Substitutions in a minibinder against a pseudouridine synthase

The binder covers a stretch of a gammaproteobacterial pseudouridine synthase that runs from a cluster of loops to a patch of beta strands, with a helix alongside. The loops offer leucine and isoleucine among polar groups, while the strands present a phenylalanine.

The target sequence is: MSEKLQKVLANQGLGSRREMERWIEQGRVSVNGSVATLGDRVEPEAQIRVDGHLLSRQTEKPVCRVLMYNKPEGELCSRHDPEGRPTVFERLPAIRLGRWIAVGRLDINTSGLLLFTNDGELANRLMHPKNEVEREYAVRVFGEVSKPTLANLQKGVELDDGVARFTSIRQRPNDDESMNQWFNVTLQEGKNREVRRLWESQNVQVSRLIRVRYGPVELQKRLPVGAWVELELSDVNALRRLVQLDDETQSLVDVRQTKLDHARLSRMRRSVKKHRARKEAQAKKR

The starting binder, 64 residues long, is: MSPLEKLFMEQFRKFMRFFRLYSNAKATGGMKEYIRETKEELRYLLKQMFKIMGKMYEEYLRRR

Predicted structure:
């Protein structure tokens, strides 16, 4: 199957797609002995040269890896643009081949589960509306929530971008019952601010919003805010099966070793966070 | 503190945190997208705080 030339070059680790577009425009790239032009597509077997050097195309896929990140409020969830530097990517581990792709988005004032993967096809399928991957949120709301309110939210509400609904709503116990309640809600899509817009359509405001599940993957209770963990093979394959991808057979995760390394990394991250907080407090005193 | 007062204080603290994030990003020449998103969140939080204050005032009038 053919692919755009700039995508193929970027996937080989030579640079961003925009950089590769510039190289193509400069005449530095040839395909099967002919100088390429922007917008060219190449077959898997095509011989690509950059500055006269034959590109050794990697045909074997890298091991599919997935991270779970507990996103704090105030971090911008990434765009895919490498020139954008959202704070979520700065906390992620370095990756030798490829890059981390965020699976979906969380708003700046939304916290909780954000998945990252190096597998672009997995990311695309997990986000694609056609696959109806379920997301679950814990939401705290302000306002009167009546039986008609809950019924409307489950039947469907006309929003600016179409009809939206929660597939399920479960109320959680709360000491402050009348005007400040917690619910768990599920959606099968990820429209912009959809959870917030649904509640607001009923004259109810969202005061806290935390994503707690994406498909079969639940936010781990022990994972501190601002920390990440790499998913073990069984969780990776649960995601892959959900979207009709073949099982991955390899993993960089050794369950025993990863538990030890995760504990070390979490302690280090907390220590660095405390150090930075002290420095910021000292700077404010100046 | 009443439930409404607690909620107001929570949203106020969040507003102050986003205000610091916004102001710091502007002062240091941060990403345009980050500045825009924090500014929009400040506007949203302000609207929420006014709605909560309105409800608090209604409860005050009922007690009189």

The binder lays two helices across this surface. At the loops, its Phe18 and Tyr34 lie against target Ile108, and its Lys14 and Arg17 form salt bridges with target Glu73. At the strands, its Leu4, Leu7, Ile52 and Lys55 gather around target Phe142. All structures and binding outcomes here are computational estimates, and none has been measured. Each round is compared with the parent, meaning the best design so far.

Round 1 changes binder Arg20 to Glu and Glu41 to Gln, and the predicted result is a loss of binding relative to the parent. Arg20, in the first helix, has no lasting target contact, and Glu20 only grazes target Ala283. Gln41, in the second helix, keeps the glutamate's hydrogen bond and packing with target Asn109. Altered charge may matter, but the contacts do not explain the loss, and neither substitution can be singled out.

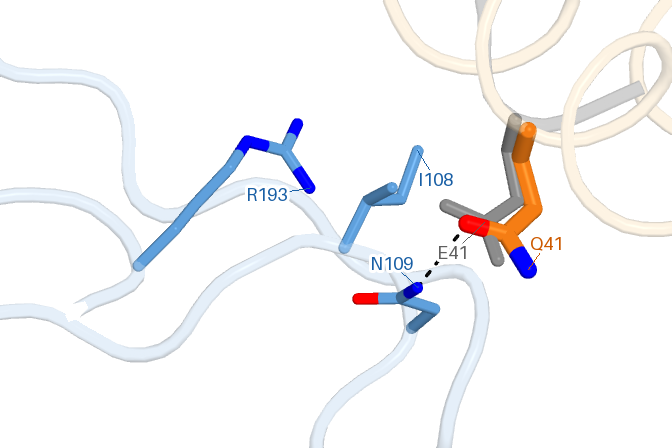
Glu41 to Gln beside target Ile108, Asn109 and Arg193, with the old side chain gray, the new one orange and target residues blue. Dashes in these pictures mark polar contacts in a single prediction; the text counts only contacts that most of the models share.

In round 2, with Phe18 to Tyr in place, predicted binding is about the same as the parent's. Phe18 rests against target Gly74, Ile108 and Asn109. Tyrosine keeps that packing and adds hydrogen bonds to target Glu73 and the backbones of Gly74 and Ile108, but binder Arg17 loses its salt bridge to Glu73. That loss, along with the cost of taking a hydroxyl out of water, may cancel the new bonds. The parent stays.

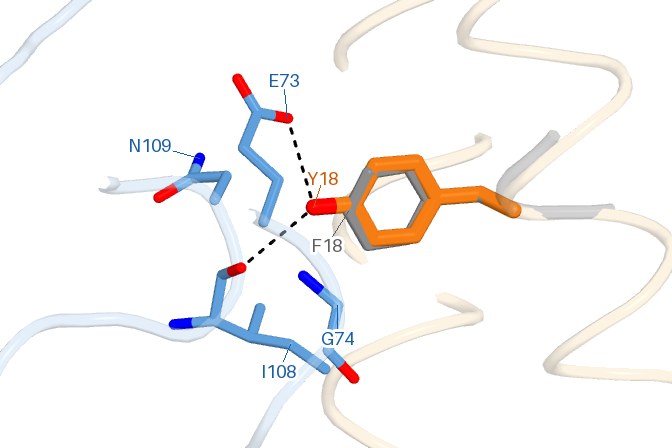
Phe18 to Tyr among target Glu73, Gly74, Ile108 and Asn109.

Round 3 introduces Leu45 to Arg, and the binder is expected to underperform the parent by a wide margin. Leu45, in the second helix, only brushes target Asn109. The variant cannot be placed reliably on the target, so its contacts are unknown. Perhaps leucine supports the packing between the binder's helices, where a long, charged side chain would fit poorly.

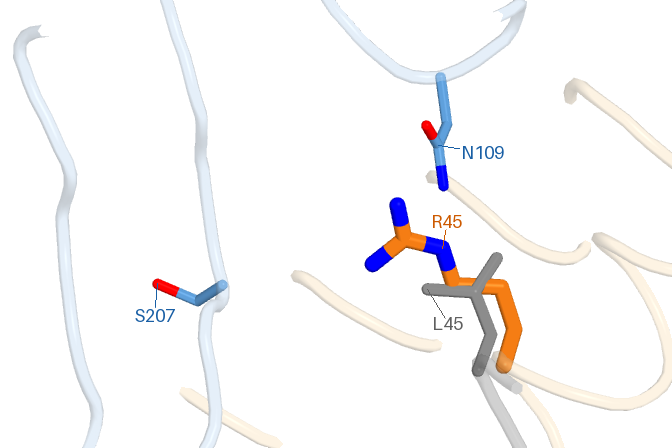
Leu45 to Arg near target Asn109 and Ser207.

Round 4 looks at Tyr34 to Val with Glu37 to Trp, and the prediction is greatly reduced binding. In the parent's second helix, Tyr34 hydrogen-bonds to the backbone of target Gly74 and covers Leu76 and Ile108, while Glu37 also leans on Ile108. No dependable bound arrangement emerges for the variant. Valine lacks tyrosine's reach and hydroxyl, and tryptophan may crowd the loop, so either could be responsible.

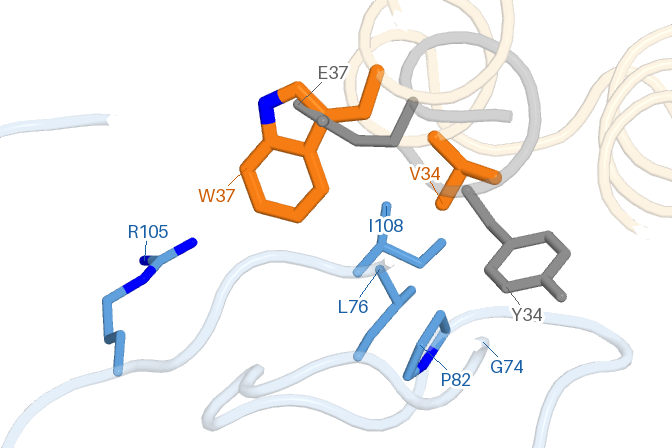
Tyr34 to Val and Glu37 to Trp near target Gly74, Leu76, Arg105 and Ile108.

In round 5, Glu41 to Ile hurts modelled binding. Isoleucine presses against target Ile108 and Asn109 but cannot make glutamate's hydrogen bond to Asn109. Elsewhere, binder Phe18 gains contact with target Glu73, and binder Leu4 leaves target Phe142. Position 41 seems to prefer a polar group, possibly an acid, since the glutamine variant also falls behind, though with a second substitution present.

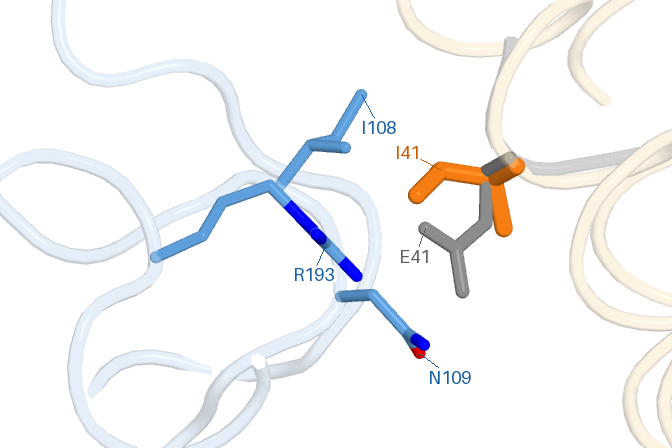
Glu41 to Ile beside target Ile108, Asn109 and Arg193.

Carrying Phe18 to Tyr and Met31 to Pro in round 6, the binder is predicted to attach far less firmly. Tyr18 makes the same hydrogen bonds as before but no longer packs against target Asn109. In the binder's connecting loop, Met31 touches target Gly84, whereas Pro31 meets Glu83. Tyrosine alone is neutral in this parent, which points to proline's restricted backbone or to the combination.

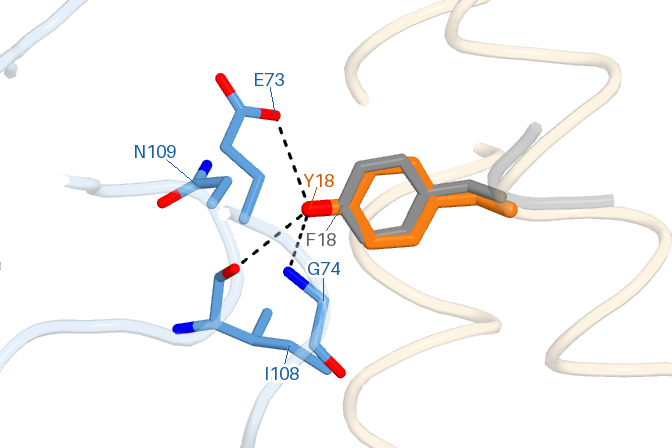
Phe18 to Tyr with target Glu73, Gly74, Ile108 and Asn109.

Round 7 examines Tyr44 to Ser, and the computed result is parity with the parent. Tyr44, in the second helix, packs against and hydrogen-bonds to Glu200 on the target's helix, while serine makes no persistent contact. The tyrosine's interactions apparently add little, perhaps because water serves the glutamate equally well. The starting design remains the parent.

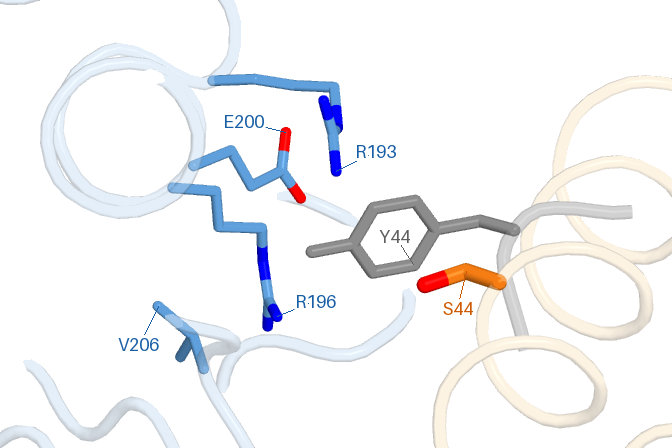
Tyr44 to Ser near target Arg193, Arg196, Glu200 and Val206.

In round 8, with Lys55 to Gln in place, predicted binding is stronger than the parent's. Lys55, late in the second helix, lies against target Phe142 and Met179. Glutamine keeps only the Phe142 contact, and binder Gln48 stops packing against target Gln205, so the contacts do not account for the gain. A neutral amide may be easier to hold beside these nonpolar residues than a positive charge. This variant becomes the parent.

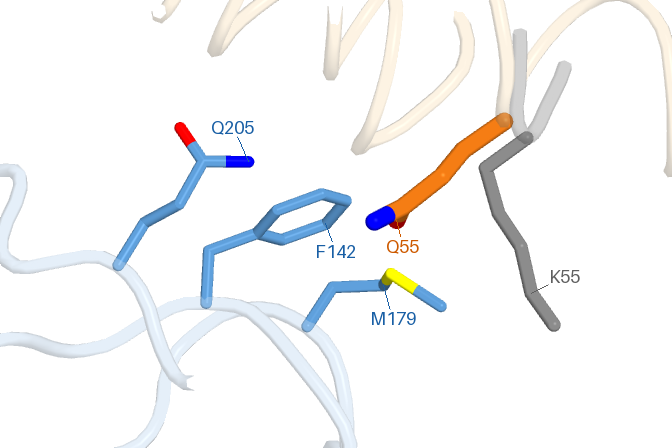
Lys55 to Gln beside target Phe142, Met179 and Gln205.

Round 9 brings Phe18 to Tyr into the new parent, and the variant is expected to underperform it. Tyrosine again hydrogen-bonds to target Glu73, Gly74 and Ile108, but both it and binder Lys14 lose packing against target Asn109. Binder Glu41 loses touch with target Ile108 and sits near the like charge of Glu73. The hydroxyl seems to unsettle its polar neighbors, and a substitution that is neutral in one parent proves costly in another.

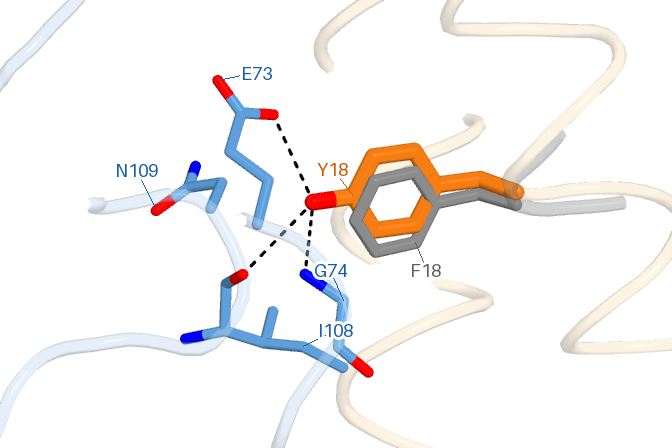
Phe18 to Tyr facing target Glu73, Gly74, Ile108 and Asn109.

Round 10 pairs Phe18 to Tyr with Arg62 to Lys, and the prediction is reduced binding. Neither side chain at binder position 62, near the end of the second helix, engages the target steadily. Tyr18 repeats its contacts from round 9, and binder Glu41 again approaches target Glu73, also giving up a salt bridge with target Arg193. The resemblance makes tyrosine the likelier cause.

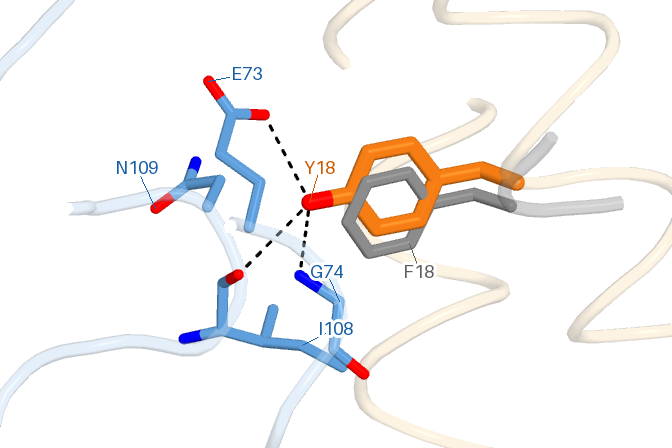
Phe18 to Tyr alongside target Glu73, Gly74, Ile108 and Asn109.

In round 11, Gln11 to Met together with Gln48 to Leu helps modelled binding. In the first helix, Gln11 hardly reaches target Ser207, whereas methionine settles against it. In the second, Leu48 trades glutamine's hydrogen bond to the backbone of target Val206 for packing against Phe142, Gln205 and Ser207. Binder Tyr44 also gains a hydrogen bond to target Gln205, and binder Gln55 reaches target Met179, though some packing elsewhere is lost. Fuller nonpolar coverage of the strands plausibly explains the gain, but the credit belongs to the pair. Both join Gln55 in the parent.

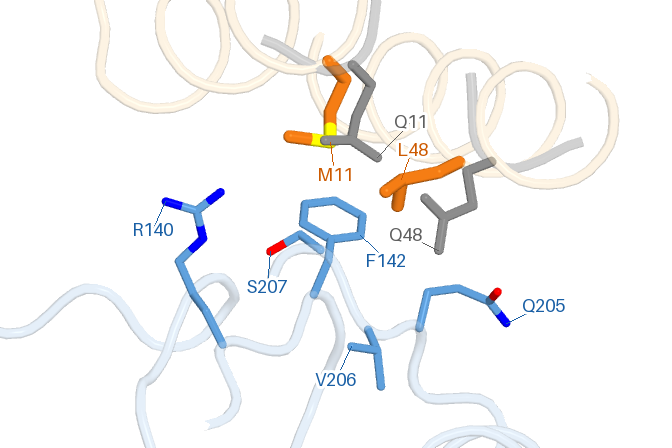
Gln48 to Leu and Gln11 to Met near target Phe142, Gln205, Val206 and Ser207.

Carrying Lys6 to Arg in round 12, the binder is predicted to attach about as firmly as the parent. Neither residue at this first-helix position holds a target contact, and the charge is unchanged. Binder Lys51 gains packing against target Phe142 without evident benefit, and the parent is kept.

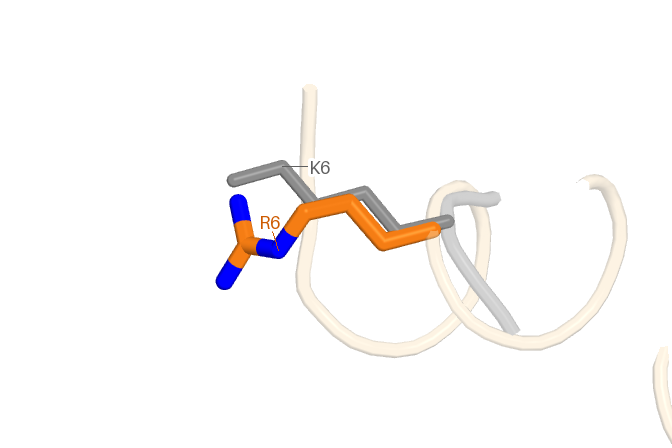
Lys6 to Arg, with no target residue close enough to be drawn.

Round 13 examines Phe18 to Tyr with Ala25 to Gly, and the computed result is a large loss of binding. Tyr18 keeps phenylalanine's packing and hydrogen-bonds to the backbones of target Gly74 and Ile108. Ala25 has no regular contact, and Gly25 only skims target Arg85. The binder shifts, however, parting its Tyr34 hydrogen bond from target Gly74 and its Pro3 from target Glu177. Glycine may loosen the first helix, but its effect cannot be separated from tyrosine's.

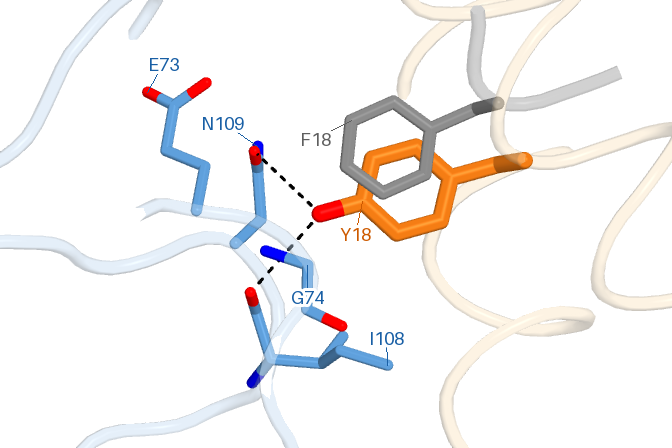
Phe18 to Tyr next to target Glu73, Gly74, Ile108 and Asn109.

In round 14, with Leu21 to Met and Tyr44 to Asp in place, predicted binding is about the same as the parent's. Met21, in the first helix, rests on target Gly74, which leucine only grazes, but binder Phe18 loses its packing there and Tyr34 its hydrogen bond. Asp44 exchanges hydrogen bonds with target Glu200, Gln205 and Val206 for a salt bridge to Arg193, while sitting near the negative Glu200. Binder Glu37 gains a salt bridge to target Arg105. Gains and losses appear to balance, and neither substitution is kept.

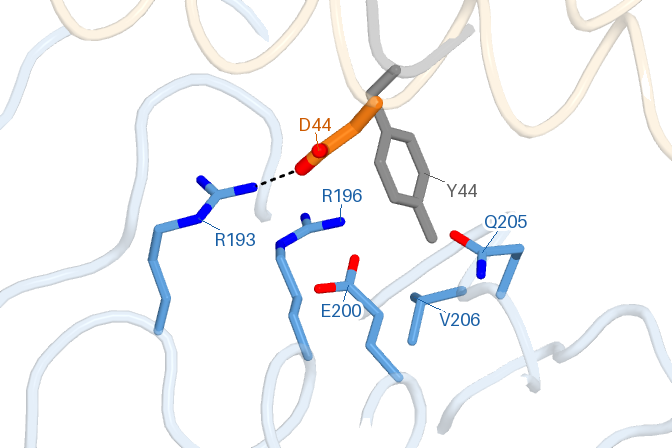
Tyr44 to Asp near target Arg193, Glu200, Gln205 and Val206.

Round 15 introduces Tyr34 to Ala and Lys51 to Leu, and the binder is expected to fall far behind the parent. Ala34 loses the hydrogen bond to target Gly74 and the packing against Ile108, and scarcely reaches Leu76, which binder Glu33 also leaves. Leu51, in the second helix, keeps lysine's contact with target Gln205 and adds Phe142. Removing the tyrosine is the more plausible cause, although it is not tested alone.

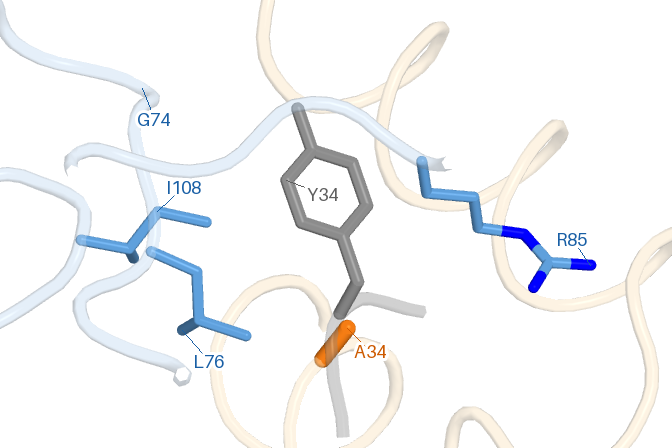
Tyr34 to Ala near target Gly74, Leu76, Arg85 and Ile108.

The best design overall comes from round 11. It carries Gln11 to Met, Gln48 to Leu and Lys55 to Gln, and its predicted binding is far better than the starting binder's, with a confidently modelled interface.

Its sequence is: MSPLEKLFMEMFRKFMRFFRLYSNAKATGGMKEYIRETKEELRYLLKLMFKIMGQMYEEYLRRR

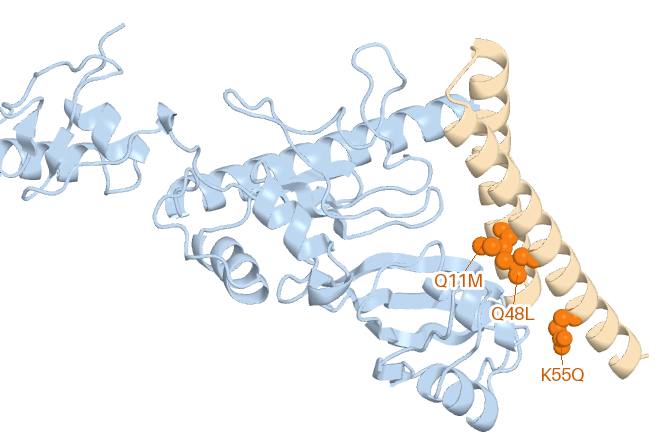
The final complex, with the target pale blue, the binder pale orange and the substituted Met11, Leu48 and Gln55 as orange spheres.

At the target's strands, the predictions favor a largely nonpolar cover. Binder Leu4, Leu7, Leu48 and Ile52 surround target Phe142, binder Met11 lies on target Ser207, and neutral glutamine is preferred to lysine at binder position 55. At the loops, they favor keeping binder Phe18 against target Ile108, Tyr34 reaching the backbone of target Gly74, and Glu41 hydrogen-bonded to target Asn109. Salt bridges from binder Glu10 to target Arg140, and from binder Lys14 and Arg17 to target Glu73, remain in the best design, though no round substitutes these residues.

Binder positions 6 and 44 appear tolerant of the changes tried. The predictions argue against a hydroxyl at 18, isoleucine at 41 and arginine in place of Leu45. With less certainty, because the evidence comes from paired substitutions, they also disfavor a small side chain at 34, glycine at 25 and proline at 31.